# Editing a nanobody against an Ensifer phasin domain-containing protein

The target was a phasin domain-containing protein from an unclassified Ensifer, possibly a single domain of it: MYWAAYSTFLLQETACPELVQKVGARYFTEWKAELLKDAEHDGYSRNQVVSMGTMGFDEMRPKLGDEANRTKFCADAATSQP

The starting nanobody, numbered sequentially like the target: QVQLVESGGGLAQAGGSLRLSCAASGRTYLIQSSAWFRQPPGKEREFVAAGLKLFGGTYYADSVKGRFTISRDNAKNTVYLQMNSLKPEDTAVYYCAASSKWEALLESEFDYWGQGTQVTVSS

A model of the two together, with the target as the first chain:
Amino acid sequence: MYWAAYSTFLLQETACPELVQKVGARYFTEWKAELLKDAEHDGYSRNQVVSMGTMGFDEMRPKLGDEANRTKFCADAATSQP
Amino acid sequence: QVQLVESGGGLAQAGGSLRLSCAASGRTYLIQSSAWFRQPPGKEREFVAAGLKLFGGTYYADSVKGRFTISRDNAKNTVYLQMNSLKPEDTAVYYCAASSKWEALLESEFDYWGQGTQVTVSS
């Protein structure tokens, strides 16, 4: 699901400051843009992907208020970066 | 799309260990959860283990709990299954699977599948 990946990028970008510092803010802008281009190429509405992705982000963001969840999420995200 | 390739299968003795690898390529950002399934000779494919990207949860079939460990190296886009204390009953073709859903556990929830790798455990 393109929107789930979009939500994950939003969560990483907003909840993981050490990751953002490591890869730079342009990383998330560029990957979200690539994701939307791929989705549109596959026949999905860009606006729907963004809308659903934002809804998924808002749904999951409160779970990252738990520090244990946030720490594990960000540590896992950091290992996926070159 | 996403392509999955398993490796690391082979012959092991009972009580031994093997580590399976599942390398992902293509649009790997789509992967939100990964799993291992297996198909024993003459039986239906069955769930082995799953790992979720979001919050890092792991899940195991009762028959492998405590013996098998799913893990991930995100830099290599690779998922592993460490199999310890192997039993002849673990003999099967092992399949790597990936899903674009955060909490996929059922076979029908996985969008991408490898071709499988044979594991044979002799007594």
């Amino acid at each position: 699901m393109y929107w789930a990946a979009y939500s994950t990028f939003l969560l990483q970008e907003t909840a993981c400051p050490e990751l953002v510092q490591k890869v730079g803010a342009r990383y998330f802008t560029e990957w979200k843009a690539e994701l939307l281009k791929d989705a549109e190429h596959d026949g999905y509405s860009r606006n729907q992907v963004v809308s659903m992705g934002t809804m998924g982000f808002d749904e999951m963001r409160p779970k990252l208020g738990d520090e244990a969840n946030r720490t594990k999420f960000c540590a896992d995200a950091a290992t996926s970066q070159p | 799309q996403v392509q999955l390739v398993e490796s690391g299968g082979g012959l092991a003795q009972a009580g031994g260990s093997l580590r399976l690898s599942c390398a992902a390529s293509g649009r790997t950002y789509l992967i939100q959860s990964s799993a291992w399934f297996r198909q024993p000779p003459g039986k239906e494919r069955e769930f082995v283990a799953a790992g979720l990207k979001l919050f890092g949860g792991t899940y195991y079939a009762d028959s492998v709990k405590g013996r098998f460990t799913i893990s991930r190296d995100n830099a290599k886009n690779t998922v592993y299954l460490q199999m310890n204390s192997l039993k002849p009953e673990d003999t099967a073709v092992y399949y790597c699977a990936a899903s674009s859903k955060w909490e996929a556990l059922l076979e029908s929830e996985f969008d991408y599948w490898g071709q499988g790798t044979q594991v044979t455990v002799s007594s």

All structures and binding effects described here were computed, and none were measured.

## Around the target's N-terminus and acidic patch

The first design made the edit R27K in the starting nanobody, which served as the template. In CDR1, Arg27 hydrogen-bonded to target Tyr2, packed against Asp38 and formed salt bridges with Asp38 and Asp42. Upon R27K, the complex was predicted to form about as readily. Lys27 kept everything but the Asp38 salt bridge, suggesting that either long, positive side chain suited this acidic patch. The template was unchanged.

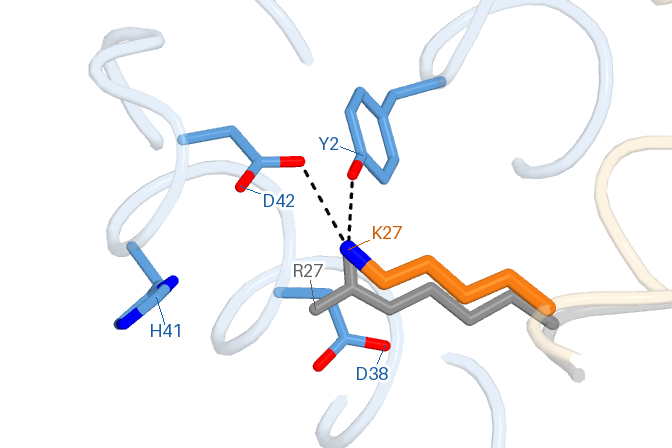
R27K beside target Tyr2, Asp38, His41 and Asp42, with the old side chain gray, the new one orange and target residues blue. The close-ups each come from a single predicted structure, whose polar contacts are dashed; the text follows the consensus of the predictions, so the two can differ.

Next came L30F+G56M. Leu30 in CDR1 rested on target Tyr2, while the binder's Gly56 in CDR2 only grazed target Lys72. The pair weakened predicted affinity and was dropped. Phe30 reached target Met1 as well as Tyr2, Met56 still only grazed Lys72, and the binder's Trp102 lost contact with target Trp3. These small shifts did not clearly explain the decline.

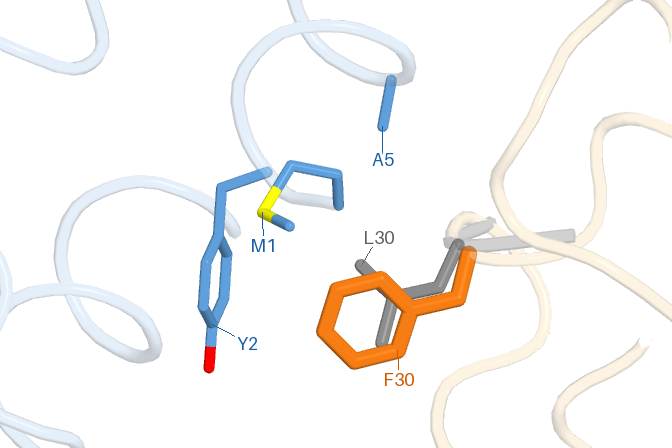
L30F with target Met1, Tyr2 and Ala5.

S100N changed a CDR3 serine that hydrogen-bonded to the backbone of target Met1. After this edit, the binder was expected to bind much as before, and the template stayed. Asn100 packed against Met1 without the hydrogen bond, so that bond was probably dispensable.

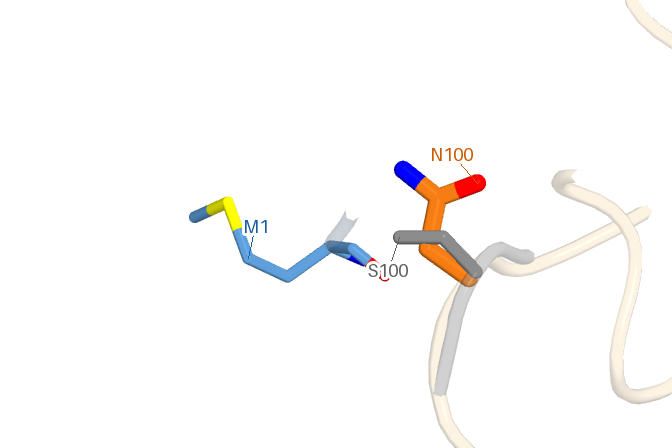
S100N with target Met1.

S100T+W102I altered the same serine along with Trp102, which lay against target Trp3, Ala4, Ser7, Gly56 and Met60 and hydrogen-bonded to Thr8. Predicted binding after these edits was far weaker, and they were discarded. The binder could not be placed reliably on the target. Losing a broad ring between the target's helices was a plausible cause, though the edits were not tested separately.

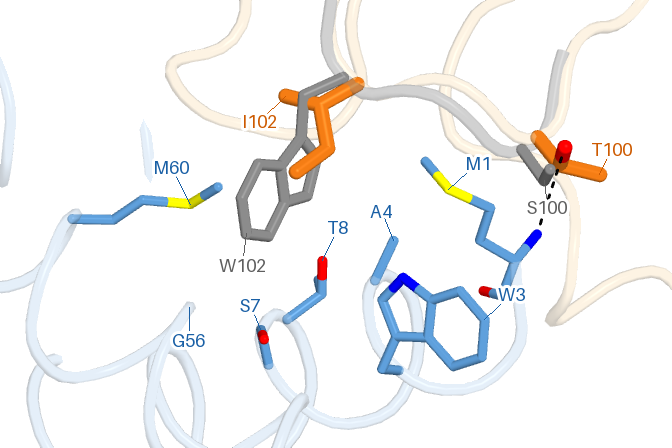
W102I+S100T with target Met1, Trp3, Ala4, Ser7, Thr8, Gly56 and Met60.

R27P+G56S replaced the arginine that paired with target Asp38 and Asp42, and the glycine at the edge of target Lys72. For this variant, the computed strength of binding shrank, so the template was retained. No dependable pose emerged. Proline removes the charge and restricts the backbone, while serine is less flexible than glycine, so either could have contributed.

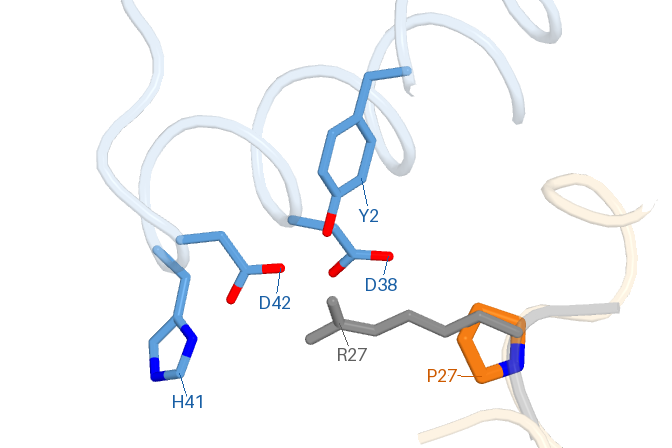
R27P with target Tyr2, Asp38, His41 and Asp42.

R27F+Y29L again changed the salt-bridging arginine, this time with Tyr29, which nestled among target Tyr2, Phe9, Trp31 and Leu35 and hydrogen-bonded to Asp38. Upon these edits, the modelled complex formed far less readily, and neither was kept. Its arrangement was uncertain. Neither new side chain could offer a polar group to Asp38, which may have mattered alongside the loss of the tyrosine ring.

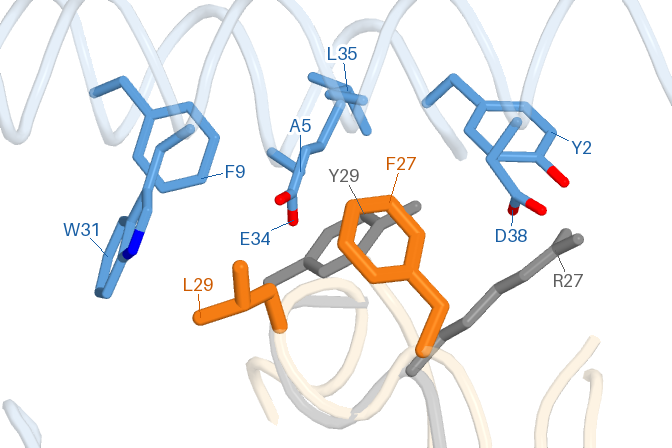
Y29L+R27F with target Tyr2, Ala5, Phe9, Trp31, Glu34, Leu35 and Asp38.

## Charged positions in CDR3 and CDR1

K101E reversed the charge of a CDR3 lysine that packed on target Met1. The edit improved predicted affinity, and this design became the template. Glu101 made no persistent contact with the target, and the binder's Trp102 no longer touched target Trp3. The contacts therefore did not account for the gain.

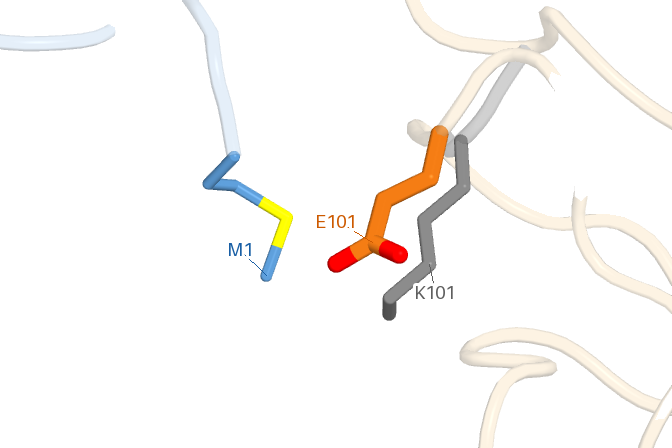
K101E with target Met1.

R27Q put a neutral amide in place of the arginine that engaged target Tyr2, Asp38 and Asp42. After R27Q, the binder was expected to bind more loosely than the template, which kept its arginine. Gln27 held the Tyr2 hydrogen bond but lost both salt bridges and the packing on Asp38. New packing of binder Tyr29 on target Asp38, and of binder Phe55 on target Met60, did not compensate. Since lysine had been tolerated, positive charge seemed to be what this position needed.

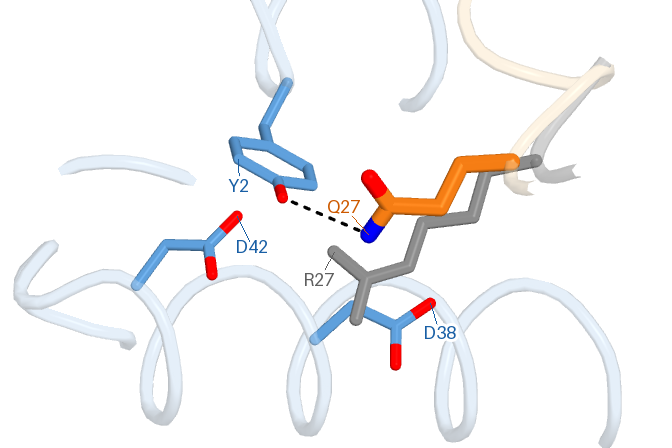
R27Q with target Tyr2, Asp38 and Asp42.

## The faces of the target's helices

Q32T+W102Q changed two residues that hydrogen-bonded to target Thr8. Gln32 in CDR1 also packed on target Ala4, and Trp102 covered Ala4, Ser7, Gly56 and Met60. Computed binding after the pair was far weaker, and it was set aside. There was no trustworthy pose to inspect. Threonine may have been too short to reach, or glutamine a poor replacement for a large hydrophobic ring.

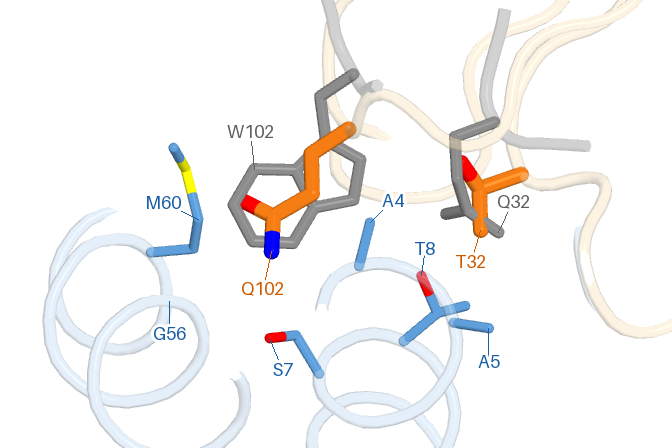
W102Q+Q32T with target Ala4, Ala5, Ser7, Thr8, Gly56 and Met60.

L30E+L54Y replaced Leu30, on target Tyr2, and Leu54, which packed from CDR2 against target Met60 and Phe73. For this variant, the predicted strength of binding fell sharply, and the template stood. Glu30 still touched Tyr2 but brought a negative charge near target Asp42. Tyr54 left Met60 and lay against Thr8, Phe73, Ala77 and Ser80. The binder's Phe55 traded target Lys63 and Asn69 for Met60 and Phe73, and framework Arg72 lost its salt bridge to target Asp76. Charge repulsion and the rearranged CDR2 contacts were both plausible causes.

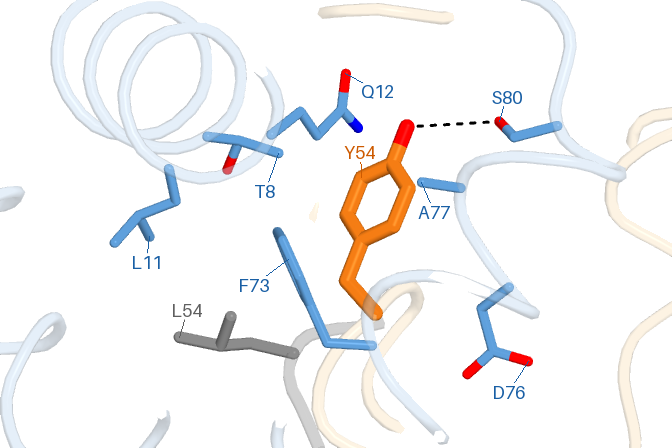
L54Y with target Thr8, Leu11, Gln12, Phe73, Asp76, Ala77 and Ser80.

Y29W enlarged the ring that sat among target Tyr2, Phe9, Trp31 and Leu35 and hydrogen-bonded to Asp38. Upon Y29W, the complex was predicted to form far less readily, and the edit was rejected. The binder's position was left in doubt. Being aromatic was apparently not enough, perhaps because the pocket needed tyrosine's shape and its hydroxyl.

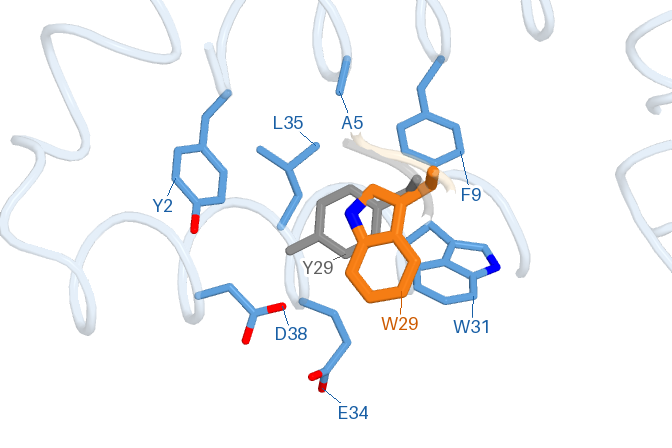
Y29W with target Tyr2, Ala5, Phe9, Trp31, Glu34, Leu35 and Asp38.

R27Y+W102V exchanged the arginine at target Asp38 and Asp42 and the tryptophan spanning target Ala4 to Met60's helix. Together they greatly weakened predicted affinity and were not carried forward. No convincing pose was found. The design lacked both a positive charge and a broad ring, and their shares of the loss could not be separated.

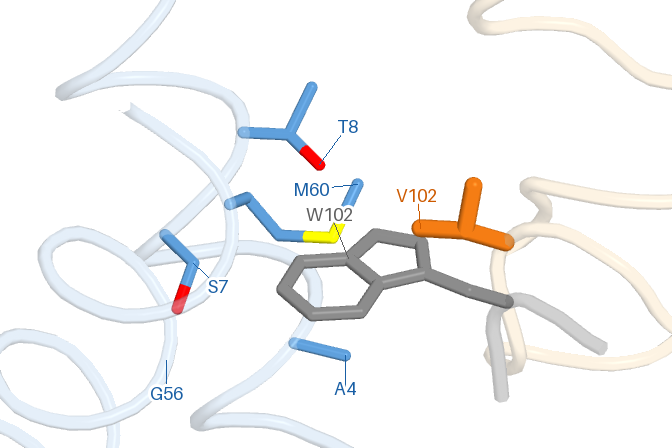
W102V with target Ala4, Ser7, Thr8, Gly56 and Met60.

L54I+F55W edited adjacent CDR2 residues. Leu54 touched target Met60 and Phe73, and Phe55 touched Lys63, Leu64 and Asn69. After these edits, the binder was expected to bind about as before, leaving the template in place. Ile54 packed on target Leu11 and Phe73, while Trp55 covered Met60 and Lys63. This largely hydrophobic surface seemed to accept more than one arrangement of nonpolar side chains.

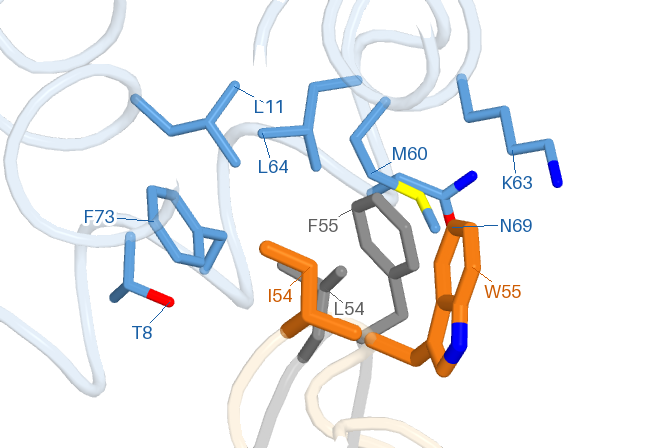
F55W+L54I with target Thr8, Leu11, Met60, Lys63, Leu64, Asn69 and Phe73.

W102F reduced the ring that packed on target Ala4, Ser7, Gly56 and Met60 and hydrogen-bonded to Thr8. Predicted binding after W102F was about the same, and the template kept tryptophan. Phe102 retained Ala4, Ser7 and Met60 but lost Gly56 and the hydrogen bond. Aromatic packing thus appeared to matter more than that bond. This fitted the poor showing of isoleucine, glutamine and valine here, although each had come with another edit.

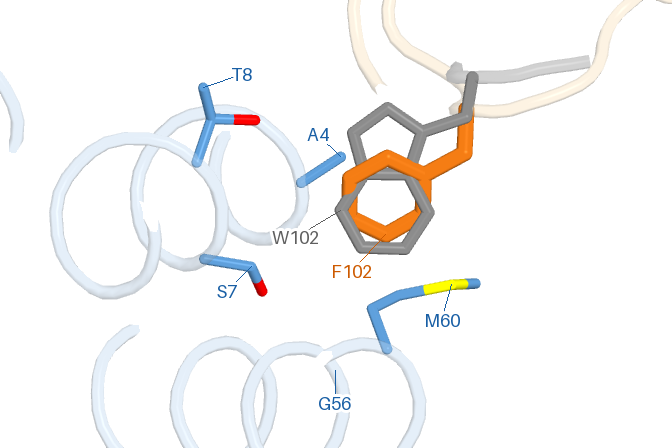
W102F with target Ala4, Ser7, Thr8, Gly56 and Met60.

Y29V placed a small branched residue where tyrosine met target Tyr2, Phe9, Trp31, Leu35 and Asp38. For the Y29V variant, the modelled strength of binding dropped steeply, and tyrosine stayed. The binding geometry could not be established. Valine would probably leave the pocket underfilled and could not hydrogen-bond to Asp38. With tryptophan also disfavored, the site seemed to require a specific fit.

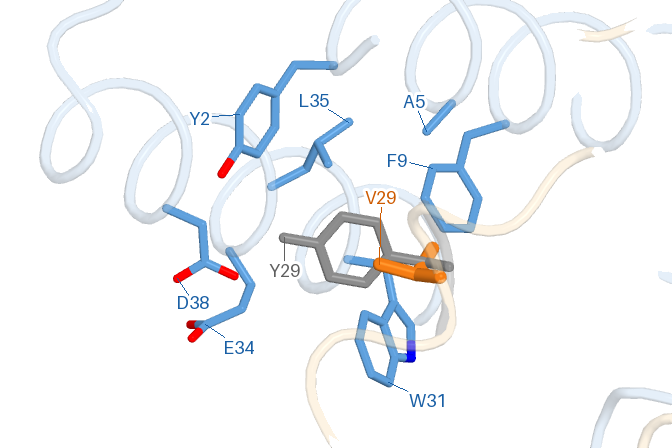
Y29V with target Tyr2, Ala5, Phe9, Trp31, Glu34, Leu35 and Asp38.

## CDR2 and the end of CDR1

L54F+F55L swapped the leucine on target Met60 and Phe73 with the phenylalanine on target Lys63, Leu64 and Asn69. Upon the swap, the complex was predicted to form more readily, and this design became the template. Phe54 reached Met60, Lys63, Leu64 and Phe73, while Leu55 packed on Asn69 and Phe73. Elsewhere, binder Tyr29 lost target Phe9, and binder Trp102 lost its bond to target Thr8. The pair probably filled the space between the helices better. Tyr54 had settled elsewhere, possibly because of its hydroxyl, though it had also had different accompanying edits.

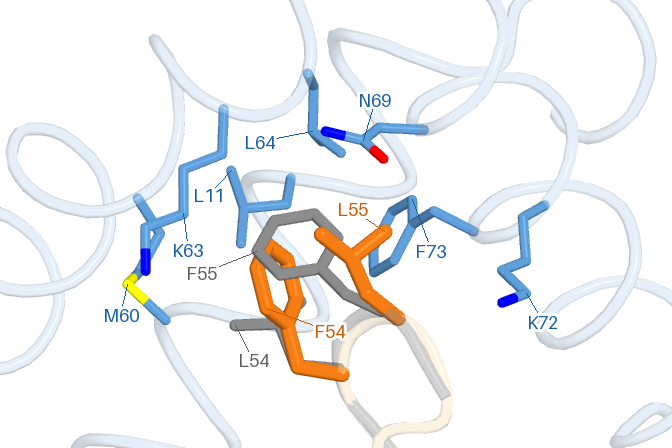
F55L+L54F with target Leu11, Met60, Lys63, Leu64, Asn69, Lys72 and Phe73.

Q32H+G57T changed Gln32, which packed on target Ala4 and hydrogen-bonded to Thr8, and Gly57 in CDR2, which had no lasting target contact. The pair improved predicted affinity and was adopted. His32 kept the Thr8 bond, added one to the backbone of Ala4, and packed on Ala4 and Ala5. Binder Tyr29 also gained target Ala5, while binder Ser100 lost packing on target Met1. The histidine ring may have fitted this helix more closely. Thr57 stayed clear of the target, but an effect through loop shape could not be excluded.

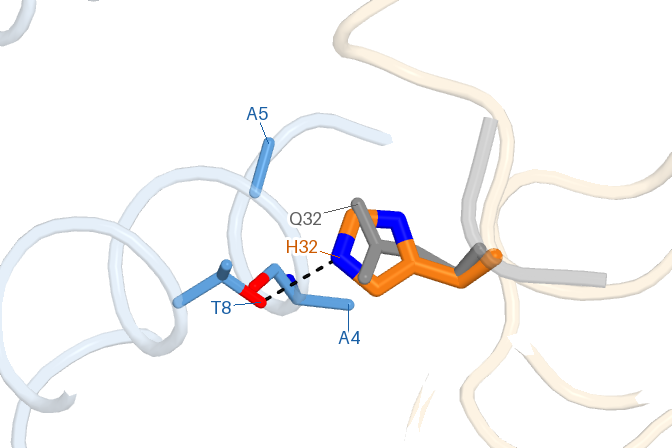
Q32H with target Ala4, Ala5 and Thr8.

## The resulting interface

The best design overall carried Q32H+L54F+F55L+G57T+K101E. It was predicted to bind far better than the starting nanobody, with a confidently modelled interface.

Its sequence was: QVQLVESGGGLAQAGGSLRLSCAASGRTYLIHSSAWFRQPPGKEREFVAAGLKFLGTTYYADSVKGRFTISRDNAKNTVYLQMNSLKPEDTAVYYCAASSEWEALLESEFDYWGQGTQVTVSS

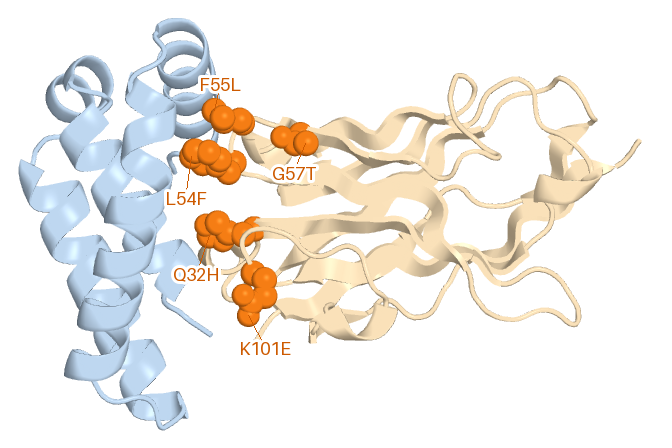
The whole final complex, with the target pale blue, the binder pale orange and side chains that differ from the start as orange spheres.

The predictions favored tyrosine at binder position 29, packed among target Tyr2, Trp31 and Leu35 and bonded to Asp38. They favored arginine or lysine at 27 for the Asp38 and Asp42 patch, and tryptophan or phenylalanine at 102 over target Ala4, Ser7 and Met60. The target's Met60, Leu64 and Phe73 surface suited nonpolar residues at 54 and 55, with phenylalanine followed by leucine the best pair tried. Histidine at 32, tested only with Thr57, offered both packing and hydrogen bonds to the target's first helix. Glutamate was preferred to lysine at 101, for unclear reasons. Binder Lys53, Arg72 and Asn74 made polar contacts around target Asp76 and Ser80 but were never edited.

The predictions argued against replacing Tyr29 or neutralizing position 27. On the less direct evidence of paired edits, they also argued against a nonaromatic residue at 102, a negative charge at 30 near target Asp42, tyrosine at 54 and replacing the binder's Gly56.